Client: The target is the YlxR domain-containing protein from Segniliparus rotundus: MNSRFFDRPGPSAPHVPIRTCVGCRQRMPASALLRTAIVRQEASEVLVLDFSRRLGGRGAWVCPKSACVLAAGRKKAFARALRHPGTVDCSAVLDEVAAIEEQTK

The starting binder is a nanobody: QVQLVESGGGSVQAGGSLRLSCAASGSTSGVVQLAWFRQAPGKGREGVAVIVVIELYGDAVKGRFTISQDNAKNTLYLQMNSLKPEDTAMYYCAARDPGVPSTNFFNPSSYAYWGQGTQVTVSS

The predicted pose of the binder on its target:
Amino acid sequence: MNSRFFDRPGPSAPHVPIRTCVGCRQRMPASALLRTAIVRQEASEVLVLDFSRRLGGRGAWVCPKSACVLAAGRKKAFARALRHPGTVDCSAVLDEVAAIEEQTK
Amino acid sequence: QVQLVESGGGSVQAGGSLRLSCAASGSTSGVVQLAWFRQAPGKGREGVAVIVVIELYGDAVKGRFTISQDNAKNTLYLQMNSLKPEDTAMYYCAARDPGVPSTNFFNPSSYAYWGQGTQVTVSS
Repeated sequence: MNSRFFDRPGPSAPHVPIRTCVGCRQRMPASALLRTAIVRQEASEVLVLDFSRRLGGRGAWVCPKSACVLAAGRKKAFARALRHPGTVDCSAVLDEVAAIEEQTK
Repeated sequence: QVQLVESGGGSVQAGGSLRLSCAASGSTSGVVQLAWFRQAPGKGREGVAVIVVIELYGDAVKGRFTISQDNAKNTLYLQMNSLKPEDTAMYYCAARDPGVPSTNFFNPSSYAYWGQGTQVTVSS
């Protein structure tokens, strides 16, 4: 293992940021996590999964596990990470993450 | 408005390989997901590949096709190996926006934007 290569990424090397899962609080490469963001739809603001990571604004990162989404919901961690002033309904995100979890078994 | 342009299609003998590209342009900041679909003559659109956290594939192409993307170039790729005549189809790039949640990532109704397609023809 070449530790100098890992300690000093070059200008042409891709950078994979480290993010914290808002459910389990573990740190891991962003490539292993799902990004969520708030979008405005009609009269409401909705928490959505941002698979392409193209949505602007703040993001909250979560493991692709239902348990992490549920934990984040119970602790209001999505609202806190996104600096959202109200409650954040994570039910649609939970449904999608459960489907991802089932597909990856 | 999102514009999707596929390229890389063509004719190839069975067992051959092709690499498809999908260039995304326009208001791409609203795109949450890109995917590959295909449509053989007389058939509906069939999901081929999508990236969620991992790569998901339709059963007919697992082990033979590889999806990838280059976010810096706004480009989605499909590497197609060990091609069979059954892979003959128009291949489409599709994009999903935030307003359409989906628990079926291969449901065409979940994708708001579609390219014109690129034809892949595999001869025996």

Where does it sit?

Consultant: The structures and outcomes here all come from computer prediction, not from an assay. Numbering is sequential along each chain, with no antibody scheme.

The binder's CDR1 lies along the target loop from Asp50 to Leu55, where binder Val32 pairs its backbone with target Phe51 and Ser52. CDR2 covers a nonpolar patch that includes target Ala32, Leu34 and Pro64. CDR3 reaches target strand residues Val39, Gln41 and Val48, and a helix bearing the acidic Asp95 and Glu96. Each trial is compared with the parent sequence, meaning the best design so far.

Client: What does G30F/V31D/G99H do?

Consultant: Predicted binding is much weaker. In the parent sequence, Val31 rests against target Arg54, while Gly30 and Gly99 only graze target Leu55 and Gln41, respectively. The variant has no reliable placement. Two bulky replacements for glycine could strain the loops, but their effect can't be separated from that of the new charge.

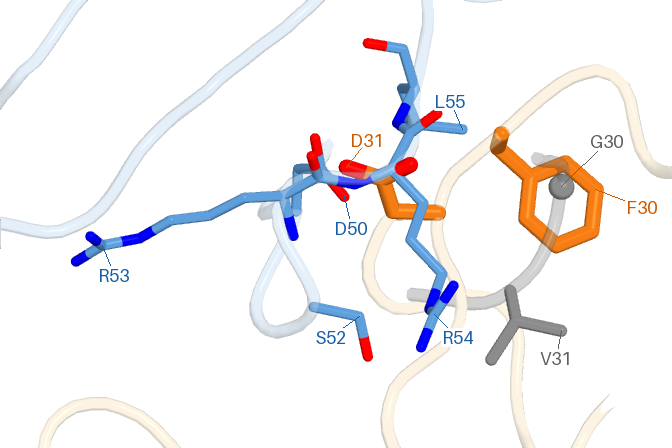
V31D and G30F overlaid on the parent's pose near target Asp50, Arg54 and Leu55, with old side chains gray, new ones orange and target residues blue. Dashes in these pictures mark polar contacts in a single prediction; the text counts only contacts that most of the models share.

Client: And G30M alone?

Consultant: The predicted effect is neutral, so the parent sequence stays. Methionine brushes target Leu55 just as glycine does. There seems to be room for a side chain here, but this one finds little to grip.

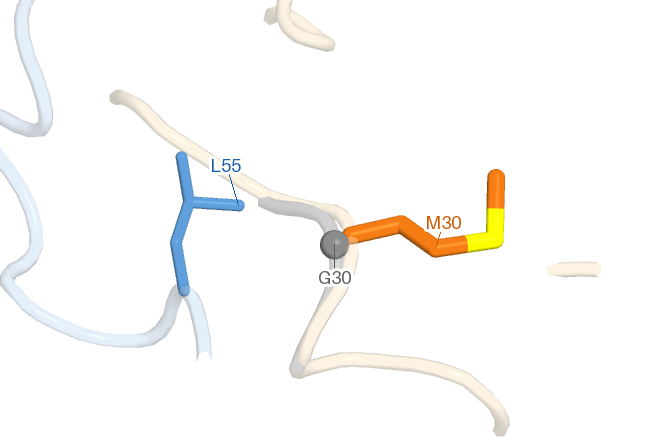
G30M beside target Leu55.

Client: How about L56V/R96A/S102G?

Consultant: It is predicted to bind far more weakly. Binder Leu56 normally lies against target Gln103, and target Glu96 takes both a salt bridge from binder Arg96 and a backbone hydrogen bond from binder Ser102. Alanine cannot keep that charge pair, a plausible cost, though the new arrangement is uncertain and no change is isolated.

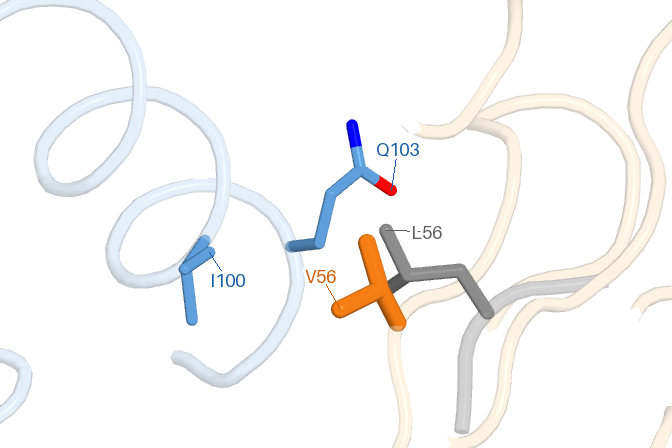
L56V with target Ile100 and Gln103.

Client: What happens with T28S/R96T/S102R?

Consultant: The predicted effect is strongly negative. Binder Thr28 has only a glancing contact with target Arg54, whereas the other two changes alter partners of target Glu96. An arginine at binder position 102 apparently doesn't make up for the one removed, although there is no dependable structure to show why.

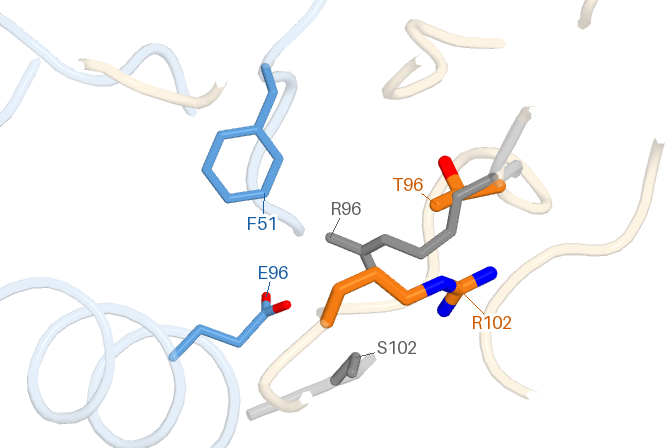
S102R and R96T overlaid on the parent's pose, with target Phe51 and Glu96.

Client: And S29E/V31Y/L56Q?

Consultant: Predicted binding is again much weaker, and the binder's position is unresolved. In the parent sequence, Ser29 skims target Arg54 and Leu55, Val31 leans on that arginine, and Leu56 meets target Gln103. Glutamate might attract the arginine, but tyrosine's bulk or glutamine's polarity could spoil existing packing.

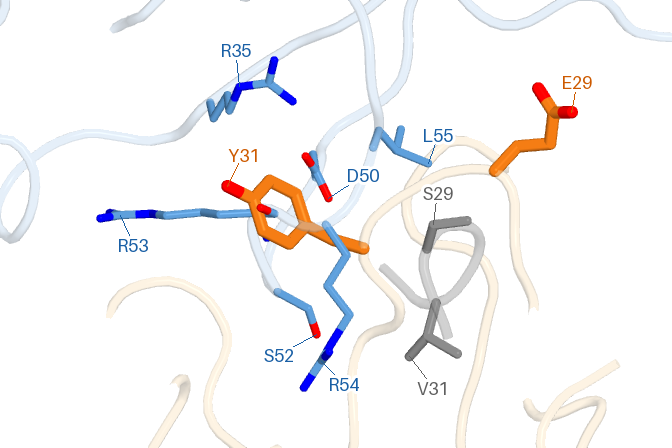
V31Y and S29E superimposed on the parent's pose near target Asp50, Arg54 and Leu55.

Client: What about V31S/L34M?

Consultant: This pair is predicted to bind much more weakly. Serine offers less nonpolar surface than binder Val31 for the long side chain of target Arg54, while binder Leu34 lies just within reach of target Ser52 and Arg54. The new contacts can't be trusted, and either change could be responsible.

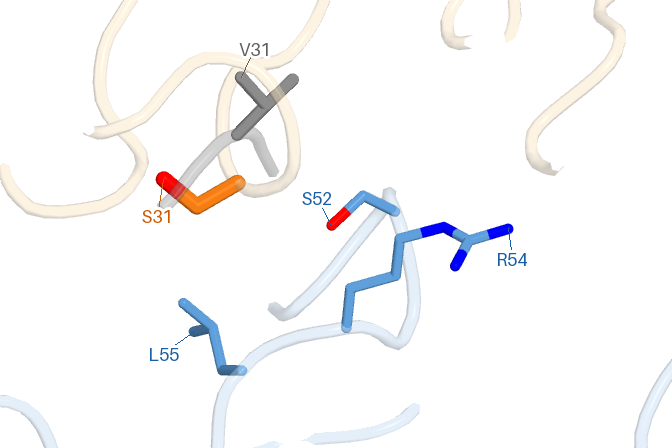
V31S with target Ser52, Arg54 and Leu55.

Client: How does G99P fare?

Consultant: Its predicted effect is large and negative, with no clear docking position. Binder Gly99 hardly meets target Gln41, so lost contact explains little. Proline restricts the backbone, and may disfavor the shape CDR3 adopts against the target.

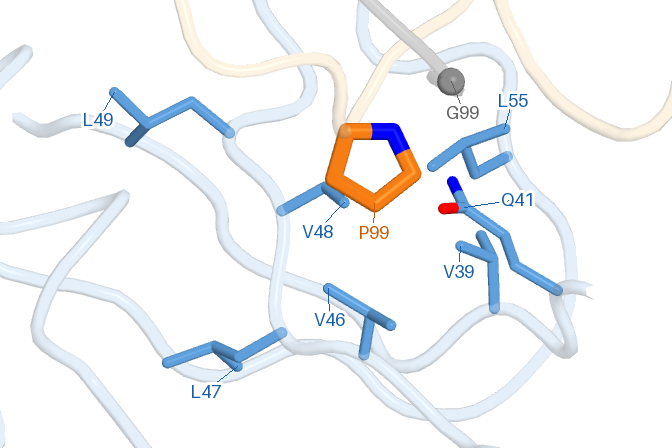
G99P overlaid on the parent's pose near target Val39, Gln41 and Val48.

Client: And L34N?

Consultant: Predicted binding is far weaker, and no convincing complex emerges. The faint contacts of binder Leu34 with target Ser52 and Arg54 don't account for that. This position usually faces a nanobody's core, so a polar asparagine may unsettle the support beneath CDR1.

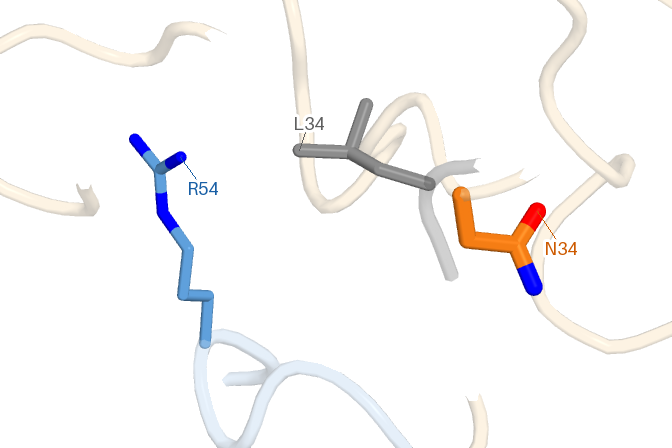
The binder's L34N change near target Arg54.

Client: What comes of L56Y/G99S/P101G?

Consultant: It is predicted to bind much more weakly. The parent sequence sets Leu56 against target Gln103, Gly99 near target Gln41 and Pro101 against target Glu96. Tyrosine might crowd the helix, and glycine gives up proline's rigidity and packing surface, but without a reliable pose these remain guesses.

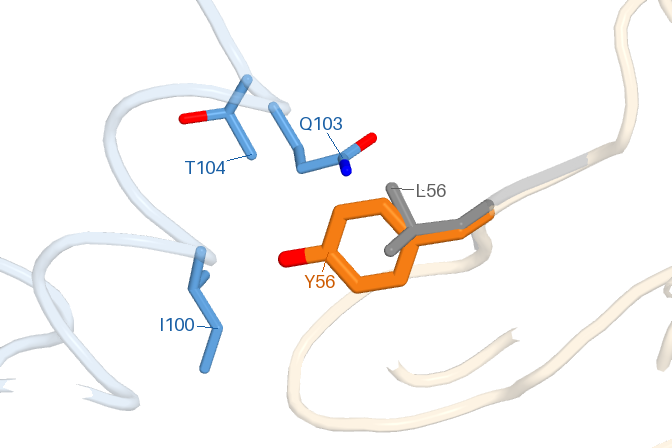
L56Y superimposed on the parent's pose, with target Ile100, Gln103 and Thr104.

Client: What about T28A/V32S/R96N?

Consultant: The predicted effect is strongly negative, leaving the binding geometry uncertain. Binder Thr28 is peripheral, but Val32 nestles against target Asp50 and Leu55, and binder Arg96 pairs with target Glu96. Serine could keep valine's backbone hydrogen bonds while offering less packing, and asparagine lacks the charge for a salt bridge. Either loss might matter.

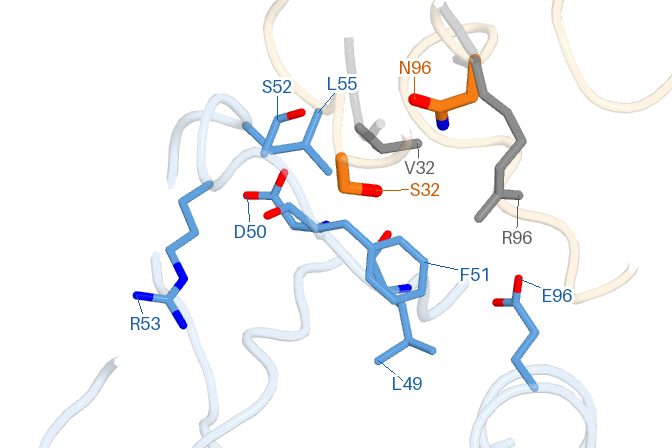
V32S and R96N overlaid on the parent's pose near target Asp50, Phe51, Ser52, Leu55 and Glu96.

Client: And T28V/S29N?

Consultant: Predicted binding is stronger, and this becomes the parent sequence. Binder Val28 still only grazes target Arg54, and binder Asn29 skims target Arg54 and Leu55 as serine does. The contacts don't explain the gain or say which change provides it.

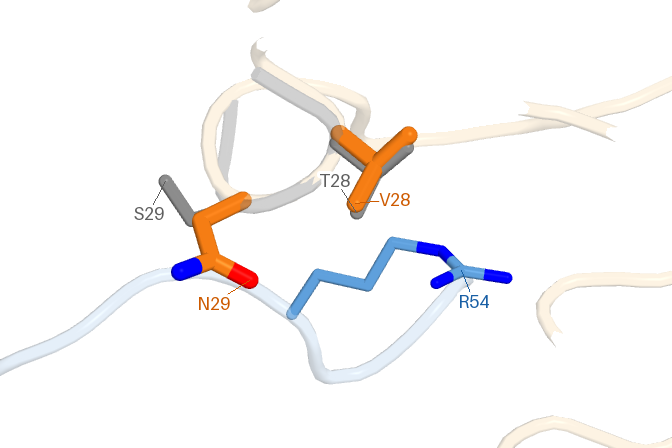
S29N and T28V beside target Arg54.

Client: What does V32M/F105L do?

Consultant: Predicted binding is much weaker, with no trustworthy placement. Binder Val32 fits against the target loop, and binder Phe105 covers target Phe51, Ala99 and Ile100. Both replacements remain hydrophobic, which suggests that shape matters at one or both sites: methionine is longer than valine, and leucine lacks the broad ring.

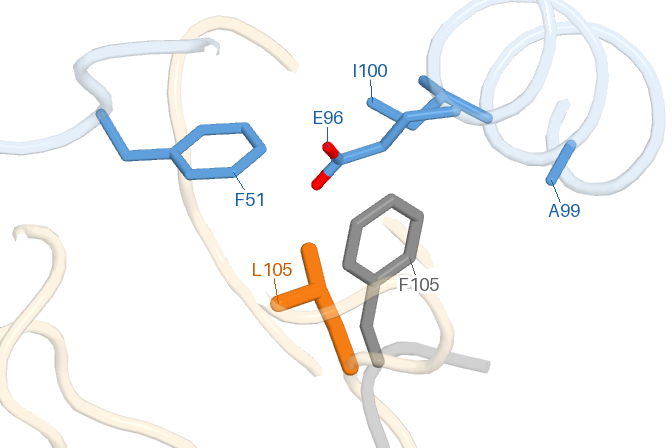
F105L among target Phe51, Glu96, Ala99 and Ile100.

Client: How about L34M/P101R/F106L?

Consultant: It is predicted to bind more tightly, and all three changes carry forward. Binder Pro101 lies against target Ala92 and Glu96. Arginine keeps those contacts and adds both packing and a salt bridge with target Asp95, a natural match for this acidic helix. Binder Met34 remains marginal to target Ser52 and Arg54, and binder position 106 has no consistent target contact either way.

Arginine is the likeliest contributor, though it isn't tested alone. Tolerance of L34M here also casts suspicion on V31S in the earlier pair, albeit in a different background.

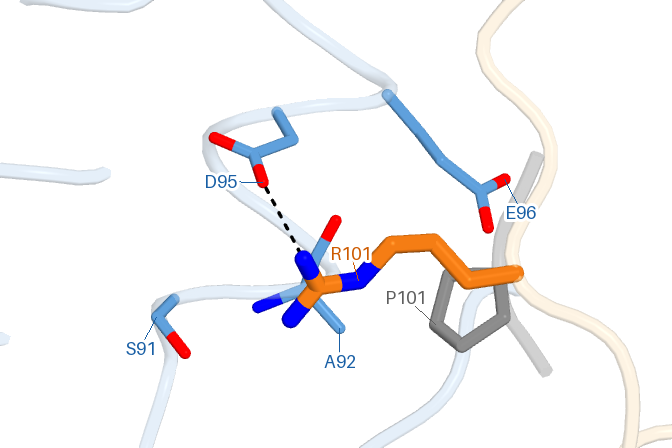
P101R with target Ser91, Ala92, Asp95 and Glu96.

Client: And I54Q?

Consultant: Predicted binding is about the same, so the parent sequence keeps Ile54. Both side chains rest on target Thr104, suggesting that this spot accepts some polarity. Binder Pro98 gains contact with target Leu55, and binder Phe105 with target Gln103, without a net benefit.

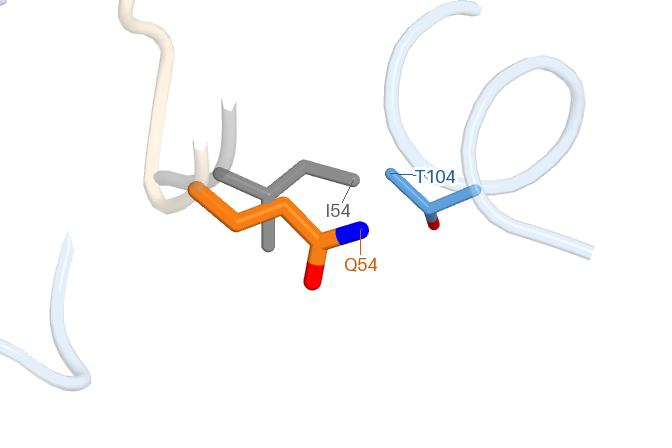
I54Q beside target Thr104.

Client: What happens with Q33I/S102Y?

Consultant: The predicted effect is heavily negative. Binder Gln33 lies against target Phe51 and makes a backbone hydrogen bond to target Ser52, while binder Ser102 makes one to target Glu96. A branched isoleucine or a large tyrosine could disturb these close approaches, but the variant's pose is too uncertain to tell.

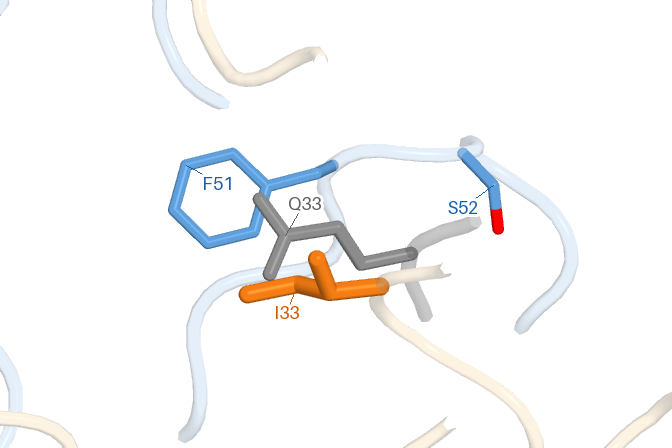
Q33I with target Phe51 and Ser52.

Client: What does G99P do in the current parent sequence?

Consultant: It is predicted to bind more weakly. Proline makes fuller contact with target Gln41 than glycine does, but binder Arg101 loses its salt bridge to target Asp95, and binder Ser102 its backbone hydrogen bond to target Glu96. Both proline trials fit the idea that stiffening this position misaligns the rest of CDR3.

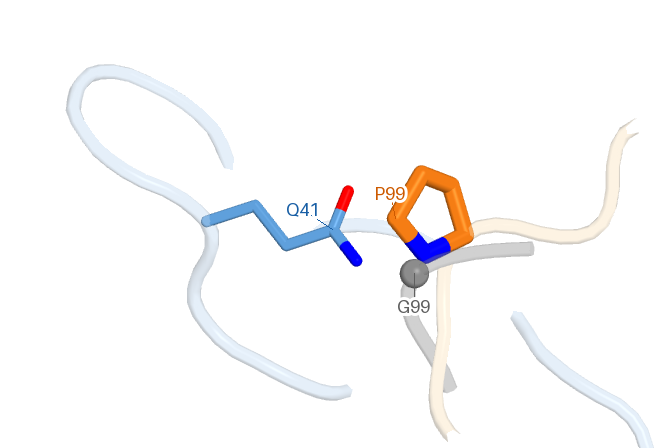
G99P beside target Gln41.

Client: And I51T/R101N/F105L?

Consultant: Predicted binding is far weaker. Binder Asn101 loses the salt bridge with target Asp95 and scarcely reaches target Ala92 and Glu96. Binder Leu105 retains target Ile100 but loses the ring's contacts with target Phe51 and Glu96. Binder position 51 grazes target Phe51 either way, and new packing of binder Leu56 on target Thr104 doesn't compensate. The two CDR3 losses are plausible causes, with their shares unknown.

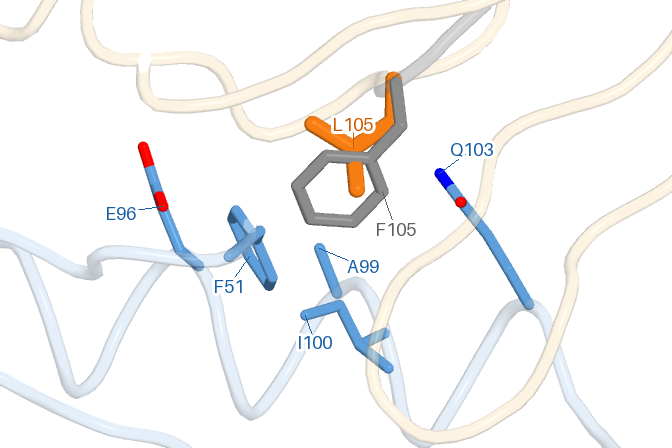
F105L with target Phe51, Glu96, Ala99, Ile100 and Gln103.

Client: What about S102A?

Consultant: The predicted effect is positive, and the change is kept. Alanine preserves the backbone hydrogen bond to target Glu96, which needs no serine hydroxyl. Binder Asn104 gains a hydrogen bond to target Gln103, binder Phe105 gains packing on target Ala99, and binder Leu56 on target Thr104. Meanwhile, binder Thr103 gives up its packing on target Asp95 and Ala99. The small methyl group may let the loop settle differently along the helix.

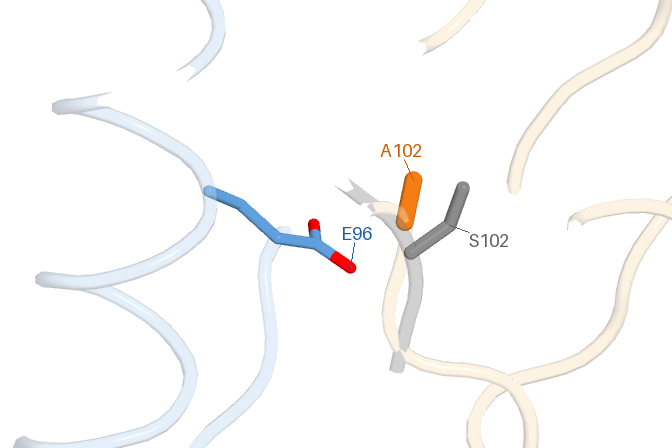
S102A beside target Glu96.

Client: Which design is best overall?

Consultant: The one carrying T28V/S29N/L34M/P101R/S102A/F106L. It is predicted to bind much more tightly than the starting nanobody, and its interface is modelled with confidence.

Its sequence is: QVQLVESGGGSVQAGGSLRLSCAASGSVNGVVQMAWFRQAPGKGREGVAVIVVIELYGDAVKGRFTISQDNAKNTLYLQMNSLKPEDTAMYYCAARDPGVRATNFLNPSSYAYWGQGTQVTVSS

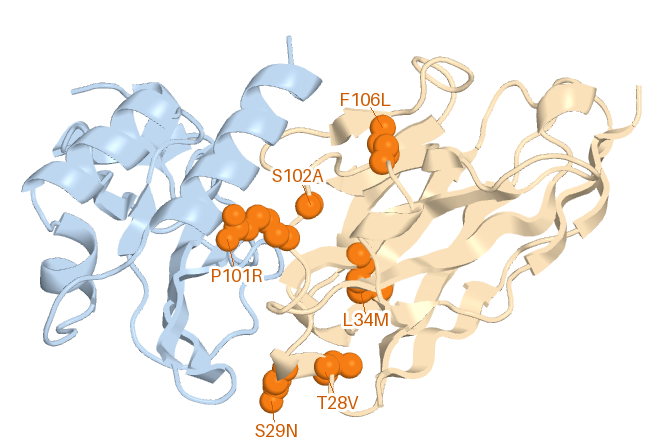
The whole final complex, with the target pale blue, the binder pale orange and side chains that differ from the start as orange spheres.

Client: So what does this target want from a binder?

Consultant: The predictions favor nonpolar packing around target Phe51 and Ile100, supplied by binder Val52 and the aromatic Phe105, with binder Val32 and Gln33 holding the target loop through backbone hydrogen bonds. Binder Val53 covers the neighboring nonpolar patch, Pro98 meets the strands and Asn74 bonds to target Arg54, though those three binder residues and Val52 are never varied.

Along the target helix, the predictions favor positive charge, with binder Arg96 facing target Glu96 and binder Arg101 facing target Asp95. On the binder, a small alanine at 102, a hydrogen-bonding Asn104 and a nonpolar Leu56 complete that face. Its Val28 and Asn29 are favored as a pair, for no evident reason.

The clearest things to avoid in the binder are proline in place of the flexible Gly99 and polar asparagine in place of leucine or methionine at 34, since each alone weakens predicted binding. Removing either arginine, shrinking Phe105, putting a bulky residue at 102, or replacing Val31, Val32, Gln33 or Leu56 also looks unfavorable, but that evidence comes only from combined changes.